Biochemist: An arginine stands out at this site, on a strand of the target where a nanobody meets it with an aspartate and two phenylalanines. The target is L-2-amino-thiazoline-4-carboxylic acid hydrolase from a Candidatus Bathyarchaeota archaeon.

Its sequence is: MLALLGRIVGKAVAEAVIEEYNIEKNDLEGLKTALENILPKVMQFEAALEEGKLKTRSNCPVYKKYKEWCDKGCIPMIESFARSFNPKIKVKRISREPDKCEFEFSVDT

The starting nanobody is: EVQLVESGGGLVQTGDSLRLSCAASGSTFSFFYMAWFRQAPGKQRELVARVFNNGDTYYADFAKVRFTISRDTAKQTVYLQMSSLRPEDTAVYYCAVDENFRDYWGQGTQVTVSS

In silico complex, binder last:
Amino acid sequence: MLALLGRIVGKAVAEAVIEEYNIEKNDLEGLKTALENILPKVMQFEAALEEGKLKTRSNCPVYKKYKEWCDKGCIPMIESFARSFNPKIKVKRISREPDKCEFEFSVDT
Amino acid sequence: EVQLVESGGGLVQTGDSLRLSCAASGSTFSFFYMAWFRQAPGKQRELVARVFNNGDTYYADFAKVRFTISRDTAKQTVYLQMSSLRPEDTAVYYCAVDENFRDYWGQGTQVTVSS
């Protein structure tokens, strides 16, 4: 159930962000722009696009309080969000510390 | 290149307080985080506390009550105030910063707490 909820939320938020910010790029650049417009407002967030991979890091507070969501809902949500920019995008969690989370996004060729 | 200079370590007795300082120089004005880690003999290095650029903090469970991390953004300096020190706090304490997805580490400062 959490994975399905995550996918629904991820797609809905992505559609809203694309419309609100008039995002035209349909790839990792568009994804980076979308995240940079929304996440810094609510957390410490950074992203870098290098060698065809988008790396992100944040001090996401969810793990400490909602571990089940972090374990089961978060990845489906982020992947669904990202795939609104390119359906071939894959997401991998690089690290999760109690106070810091890192992801890597790439395009499946 | 980022350079880190740690200070404030030393030999103290159980119950004492110490304040560690770490000054960063040589590069950018913005670190994603500044942090303190420690490594006791025979153990793996462990996070003590972290402070993010926006001021949010995180503490390991053993540090939540007795230690306080803070930063002075004007001086690019991070502090660790340690109170009620115990022998198990004996370790080398390392300053760490994250700049542009790269971790930089200080050389460490020894803290020794005697019974």
């Amino acid at each position: 159930m959490l994975a399905l909820l995550g996918r629904i939320v991820g797609k809905a938020v992505a559609e809203a962000v694309i419309e609100e910010y008039n995002i035209e790029k349909n790839d990792l650049e568009g994804l980076k722009t979308a995240l940079e417009n929304i996440l810094p407002k609510v957390m410490q967030f950074e992203a870098a696009l290098e060698e065809g991979k988008l790396k992100t890091r944040s001090n996401c507070p969810v793990y400490k309080k909602y571990k089940e969501w972090c374990d089961k809902g978060c990845i489906p949500m982020i992947e669904s969000f990202a795939r609104s920019f390119n359906p071939k995008i894959k997401v991998k969690r690089i690290s999760r510390e109690p106070d810091k989370c890192e992801f890597e996004f790439s395009v499946d060729t | 290149e980022v350079q880190l200079v740690e200070s404030g370590g030393g030999l103290v007795q159980t119950g004492d307080s110490l304040r560690l300082s770490c000054a960063a120089s040589g590069s950018t004005f913005s670190f994603f985080y500044m942090a303190w880690f420690r490594q006791a003999p025979g153990k793996q290095r462990e996070l003590v506390a972290r402070v993010f650029n926006n001021g949010d903090t995180y503490y390991a469970d053993f540090a939540k009550v007795r230690f306080t991390i803070s930063r002075d953004t004007a001086k690019q300096t991070v502090y660790l105030q340690m109170s009620s020190l115990r022998p198990e706090d004996t370790a080398v304490y390392y300053c760490a910063v994250d700049e542009n997805f790269r971790d930089y580490w200080g050389q460490g400062t020894q803290v020794t707490v005697s019974s």

How do they fit together, numbering each chain sequentially rather than by antibody convention?

Structural biologist: Every structure and outcome here is computed, and none rests on a measurement. That arginine is target Arg57, which forms a salt bridge with binder Asp98. The binder's Phe32 in CDR1 and Phe101 in CDR3 lie against it and the strand carrying target Glu46. CDR2 reaches target Asn59 and the loops holding Gln44 and Asp99.

Biochemist: What do Phe52→Tyr and Asn53→Gly do together in CDR2?

Structural biologist: The variant comes out ahead in the prediction and becomes the working design. Tyr52 keeps the phenylalanine's packing against target Gln44 and Asn59 and adds hydrogen bonds to the side chain and backbone of Asp99. Binder position 53 only grazes Gln44 either way. The new hydroxyl plausibly helps, though the two mutations aren't separated.

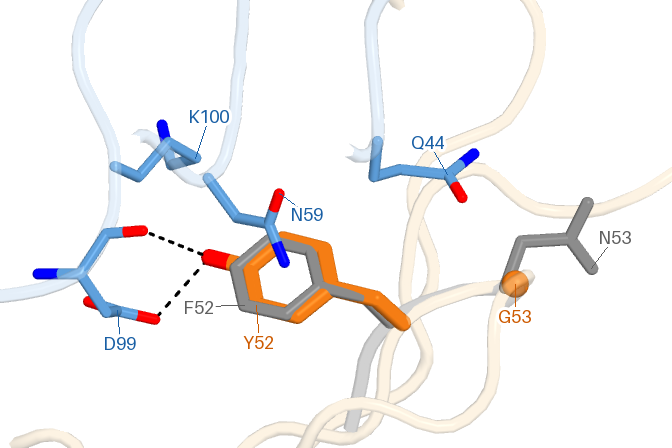
Phe52→Tyr and Asn53→Gly are shown with old side chains gray, new ones orange, and target Gln44, Asn59 and Asp99 blue. Dashes in these pictures mark polar contacts in a single prediction; the discussion ignores those that don't recur across predictions.

Biochemist: And Tyr52→Ser?

Structural biologist: Predicted affinity is far lower. No reliable pose emerges, so new contacts can't be read. Serine keeps a hydroxyl, but presumably can't span target Gln44, Asn59 and Asp99 as tyrosine does.

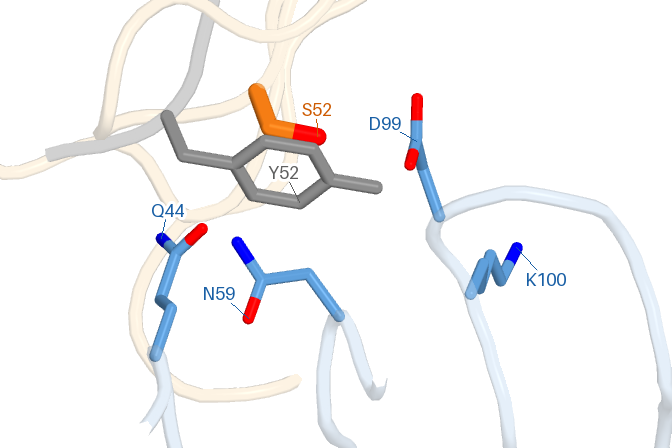
Tyr52→Ser appears beside target Gln44, Asn59 and Asp99.

Biochemist: What about Tyr52→Phe, Gly53→Asn and Tyr58→Glu?

Structural biologist: That variant falls far behind in the prediction, and its placement is uncertain. Two mutations restore starting residues, while the third removes a CDR2 ring resting on target Pro98 and Asp99. A glutamate near that aspartate may add repulsion.

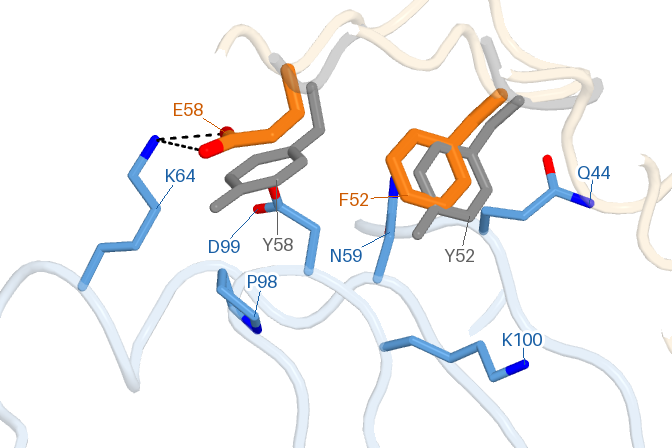
Tyr52→Phe and Tyr58→Glu are drawn with target Gln44, Asn59, Pro98 and Asp99.

Biochemist: How does Tyr33→Lys fare in CDR1?

Structural biologist: It is a much poorer predicted binder, with no dependable pose. Tyr33 lies against target Lys100, so a lysine probably trades aromatic packing for an encounter between positive charges.

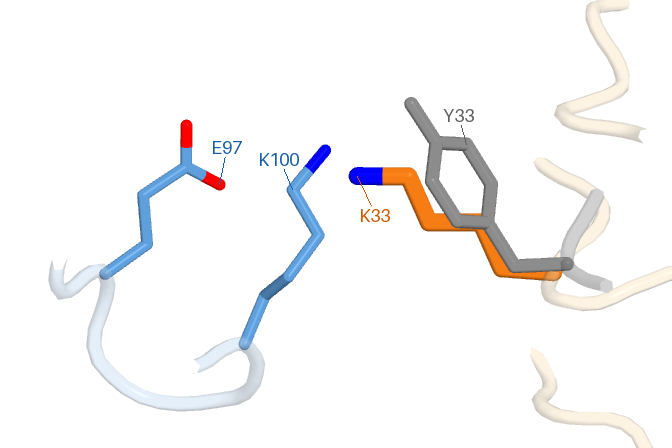
Tyr33→Lys is shown near target Glu97 and Lys100.

Biochemist: Suppose Asn54→Met in CDR2 comes with Phe101→Tyr in CDR3?

Structural biologist: The pair is predicted to destabilize the complex. Met54 keeps the asparagine's packing and backbone hydrogen bond with target Gln44, and also reaches Met43. Tyr101 gains hydrogen bonds to the target backbone from Glu46 to Ala48 but loses contact with Lys55. Burying a hydroxyl may cost more than those bonds repay, although either mutation could be responsible.

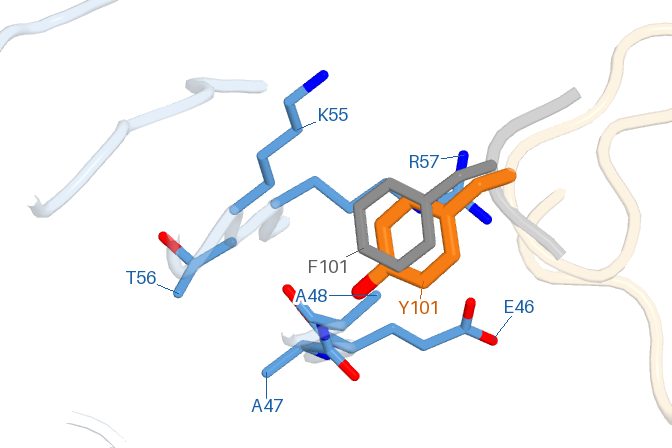
Phe101→Tyr appears with target Glu46, Ala47, Ala48, Lys55 and Arg57.

Biochemist: What happens with Phe31→Asn in CDR1?

Structural biologist: Predicted affinity is about the same, so the working design stays. Phe31 has no consistent target contact, and Asn31 only brushes target Gln44 and Glu46. Binder Phe32 loses its contact with target Phe45, at no evident cost.

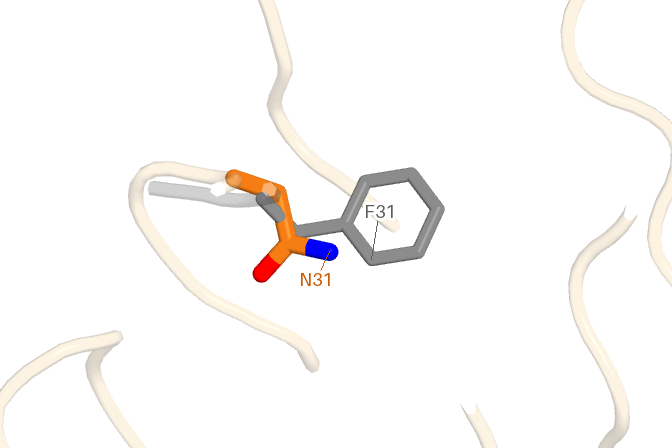
Phe31→Asn is shown with no target residue close enough to draw.

Biochemist: And next door, Phe32→Ile?

Structural biologist: It is far inferior by the score and can't be placed reliably. Phe32 nestles among target Gln44, Phe45, Glu46, Arg57 and Ser58. A branched aliphatic side chain probably can't reproduce the fit of that flat ring.

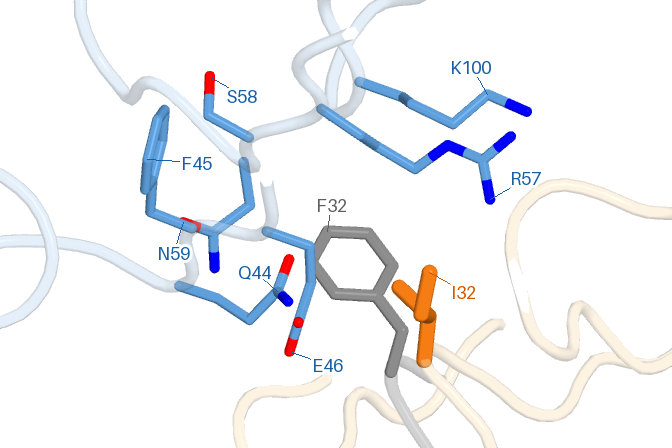
Phe32→Ile is drawn among target Gln44, Phe45, Glu46, Arg57 and Ser58.

Biochemist: What of Phe29→Lys and Phe31→Asn in CDR1, with Asp98→Gln in CDR3?

Structural biologist: This is a better predicted binder, and all three mutations enter the working design. Position 29 has no steady target contact before or after, and Asn31 again just skims the target. Gln98 replaces the salt bridge to target Arg57 with a hydrogen bond and packing. In the starting design binder Asp98 sits near target Glu102, so removing its charge may ease repulsion, but that mutation isn't isolated.

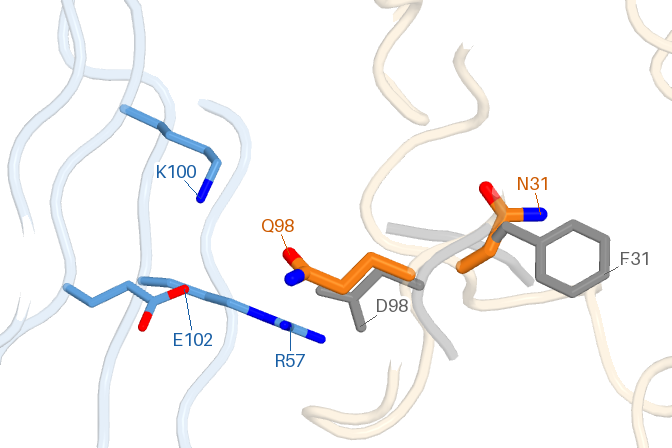
Asp98→Gln and Phe31→Asn appear with target Arg57, Lys100 and Glu102.

Biochemist: How about Asp56→Val with Tyr58→Asp in CDR2?

Structural biologist: They are predicted to destabilize the complex greatly, leaving no trustworthy pose. Valine can't make the hydrogen bond that Asp56 offers target Asn59. Asp58 would put a negative charge where the ring meets target Pro98 and Asp99. Either could hurt.

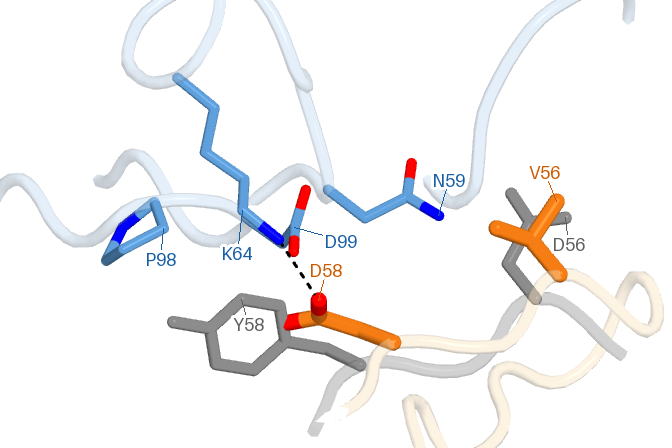
Asp56→Val and Tyr58→Asp are shown with target Asn59, Pro98 and Asp99.

Biochemist: What if two rings gain hydroxyls, through Phe32→Tyr and Phe101→Tyr?

Structural biologist: The variant comes out far behind in the prediction, with its binding geometry unresolved. Both phenylalanines press against the target strands around Glu46 and Arg57, where extra polar groups may be hard to accommodate. Their separate effects are unknown.

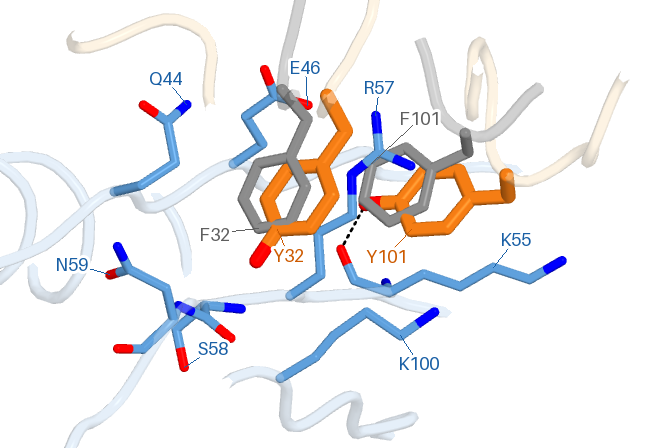
Phe32→Tyr and Phe101→Tyr are drawn with target Gln44, Glu46, Lys55 and Arg57.

Biochemist: And Glu99→Leu in the binder's CDR3?

Structural biologist: It is roughly level by the score and isn't kept. The glutamate only grazes target Arg57, and leucine finds no steady partner, so little seems at stake.

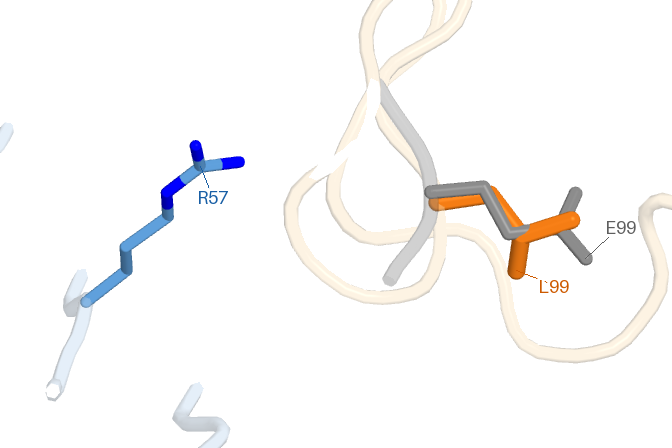
Glu99→Leu appears near target Arg57.

Biochemist: What comes of Phe32→Met with Asp56→Tyr?

Structural biologist: Predicted affinity is lower. Met32 still meets target Gln44, Glu46, Arg57 and Ser58, but misses Phe45. Tyr56 makes only glancing contact with target Asn59, where aspartate makes a hydrogen bond. Flexible methionine seems to mimic the ring in part, and either loss could matter.

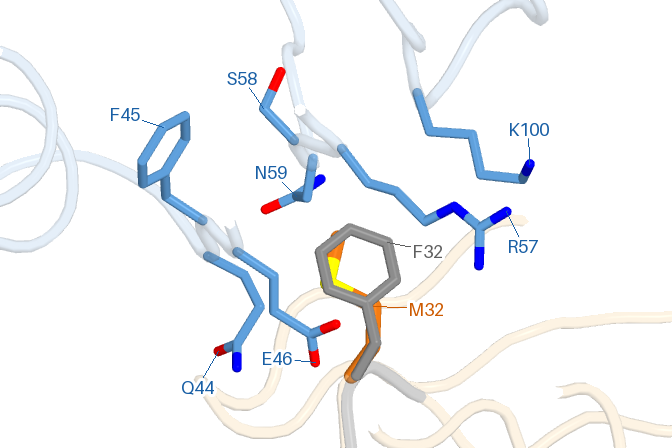
Phe32→Met is shown among target Gln44, Phe45, Glu46, Arg57 and Ser58.

Biochemist: How does Arg102→Lys in CDR3 compare?

Structural biologist: The prediction is essentially unchanged, and the binder keeps Arg102. Both side chains are positive and hardly reach target Arg57, consistent with a peripheral position.

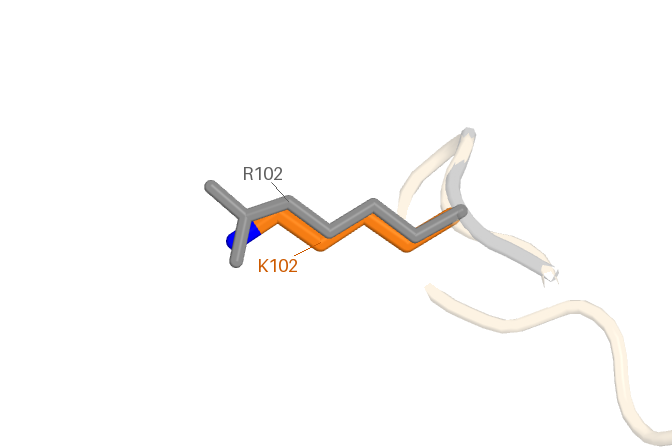
Arg102→Lys is drawn without any target residue in range.

Biochemist: What about Tyr52→Trp, Tyr58→Trp and Phe101→Arg?

Structural biologist: Together they give a far poorer predicted binder with no credible pose. Trp52 lacks the hydroxyl that bonds to target Asp99, and Trp58 adds bulk by target Pro98. Arg101 would bring positive charge toward target Lys55 and Arg57. Any of these could contribute.

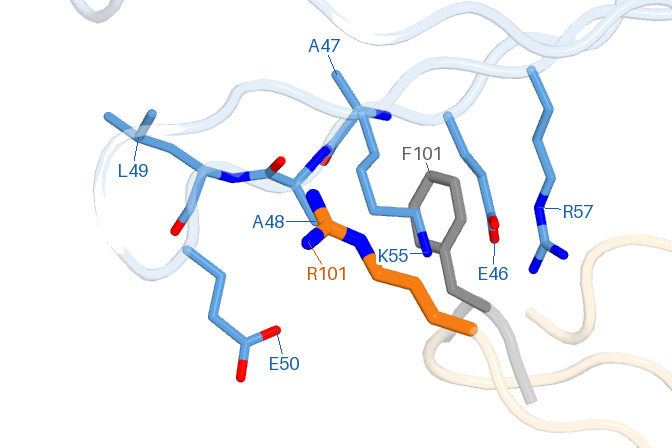
Phe101→Arg is laid onto the earlier design's pose beside target Glu46, Ala48, Lys55 and Arg57.

Biochemist: And Tyr58→Met, Asn100→Pro and Phe101→Trp?

Structural biologist: By the score this variant is far inferior, and its docking is uncertain. Binder Asn100 only brushes target Glu46 and Arg57, but proline could reshape CDR3. Tryptophan may be too large for the phenylalanine's place against target Ala47 and Ala48, while Met58 gives up the ring on target Pro98.

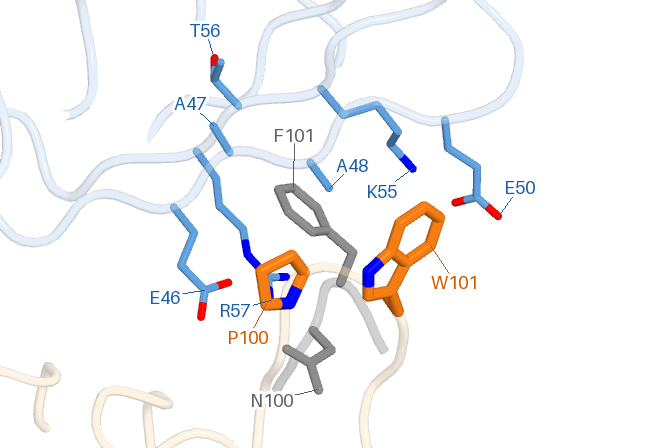
Phe101→Trp and Asn100→Pro are laid onto the earlier design's pose near target Glu46, Ala47, Ala48 and Arg57.

Biochemist: What does Tyr52→Ser do alongside Asn54→Gly?

Structural biologist: Predicted affinity is much lower. Ser52 hydrogen-bonds to target Asn59 but loses the tyrosine's packing and its bonds to Asp99. Gly54 keeps only faint contact with target Gln44, and binder Tyr58 slips off Asp99. Binder residues 31, 32 and 53 gain backbone hydrogen bonds to Gln44, which apparently don't compensate.

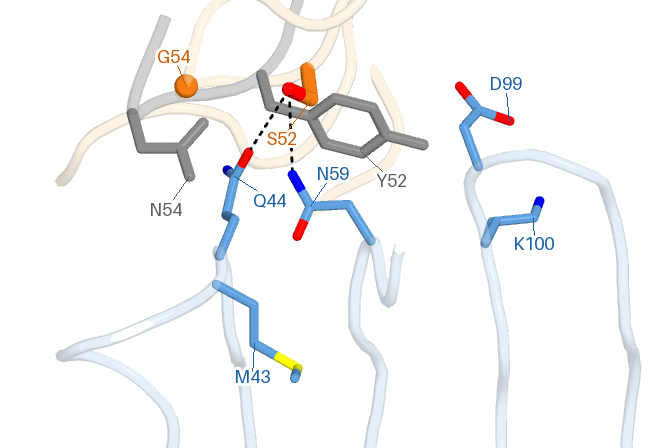
Tyr52→Ser and Asn54→Gly appear with target Gln44, Asn59 and Asp99.

Biochemist: And Tyr58→Met by itself?

Structural biologist: It comes out behind in the prediction. Methionine still touches target Asp99 but loses Pro98, and binder Phe32 replaces Tyr33 against target Lys100. Aromatic rings stack well on proline, which may explain the preference for tyrosine.

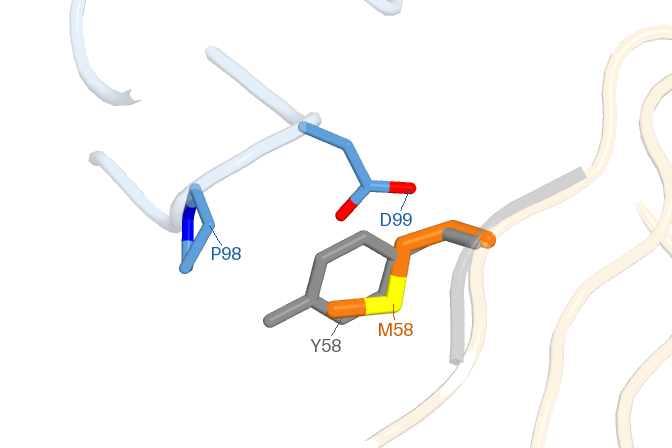
Tyr58→Met is shown beside target Pro98 and Asp99.

Biochemist: How do Ser30→Tyr, Phe32→His and Asn54→Asp fare?

Structural biologist: The combination is predicted to destabilize the complex severely, and no convincing pose results. Ser30 scarcely meets target Glu46, so the effect of a larger residue there is unclear. His32 offers a smaller, more polar ring, and Asp54 adds charge where asparagine lies against target Gln44. The cause can't be narrowed to one.

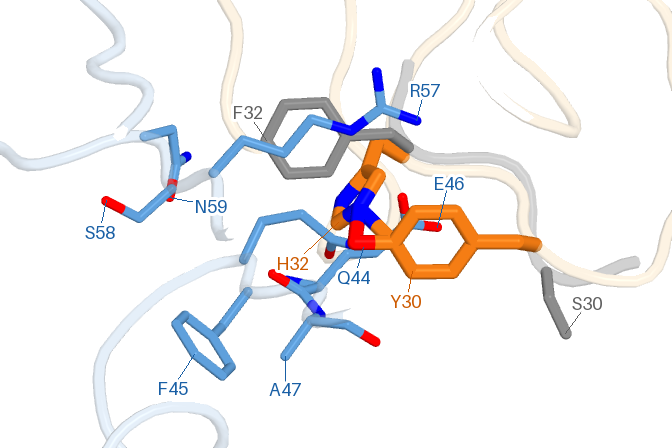
Phe32→His and Ser30→Tyr are laid onto the earlier design's pose with target Gln44, Phe45, Glu46 and Arg57.

Biochemist: What about Gln98→Ser in CDR3?

Structural biologist: It is superior by the score and becomes the working design. Serine keeps a hydrogen bond to target Arg57 without the glutamine's packing, and binder Phe101 gains a backbone hydrogen bond to target Glu46. The smaller neutral side chain may let CDR3 settle against the strand.

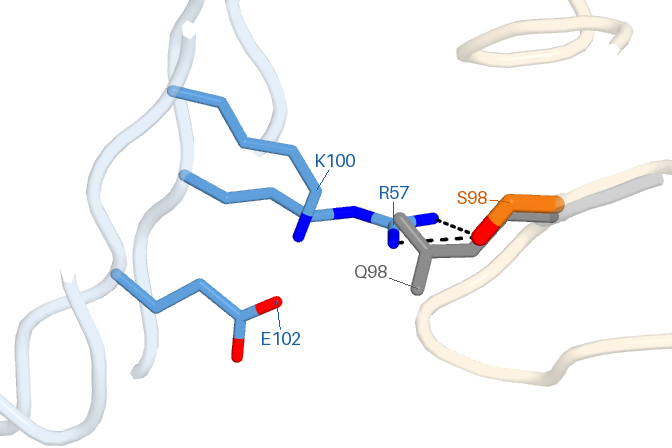
Gln98→Ser is drawn with target Arg57, Lys100 and Glu102.

Biochemist: Which design is best overall?

Structural biologist: That one, carrying Phe29→Lys, Phe31→Asn, Phe52→Tyr, Asn53→Gly and Asp98→Ser. It is a far better predicted binder than the start, with a confidently modelled interface.

Its sequence is: EVQLVESGGGLVQTGDSLRLSCAASGSTKSNFYMAWFRQAPGKQRELVARVYGNGDTYYADFAKVRFTISRDTAKQTVYLQMSSLRPEDTAVYYCAVSENFRDYWGQGTQVTVSS

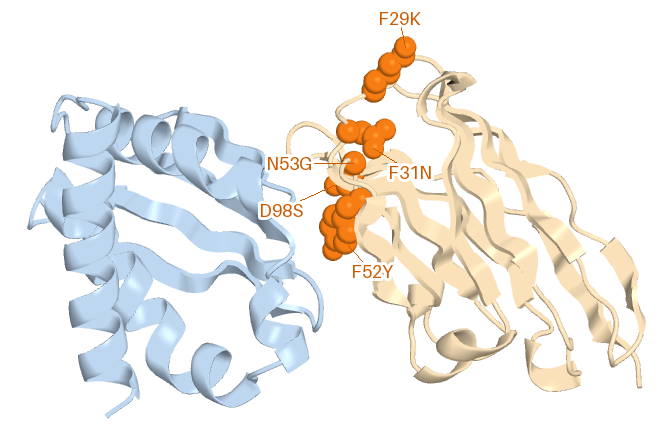
The whole final complex shows the target in pale blue and the binder in pale orange, with side chains that differ from the start as orange spheres.

Biochemist: So what does this target want from a binder?

Structural biologist: The predictions favor phenylalanines at binder positions 32 and 101, against the target strands around Glu46 and Arg57, and a small neutral hydrogen-bonding residue at binder position 98. Along the target's Pro98 to Lys100 stretch they favor tyrosines: binder Tyr58 on Pro98, Tyr52 bonding to Asp99, and Tyr33 on Lys100.

Polar contacts surround these rings. Binder Gly53 and Asn54 make backbone hydrogen bonds with target Gln44, binder Asp56 bonds to target Asn59, and binder Arg50 forms salt bridges with target Glu97 and Asp99, though no variant isolates their worth.

Binder positions 31, 99 and 102 tolerate the substitutions tried. What the predictions suggest avoiding is replacing the interface rings with small, aliphatic or charged side chains. Variants that enlarge those rings also fall behind, though always with several mutations at once, and added hydrogen bonds don't reliably make up for lost packing.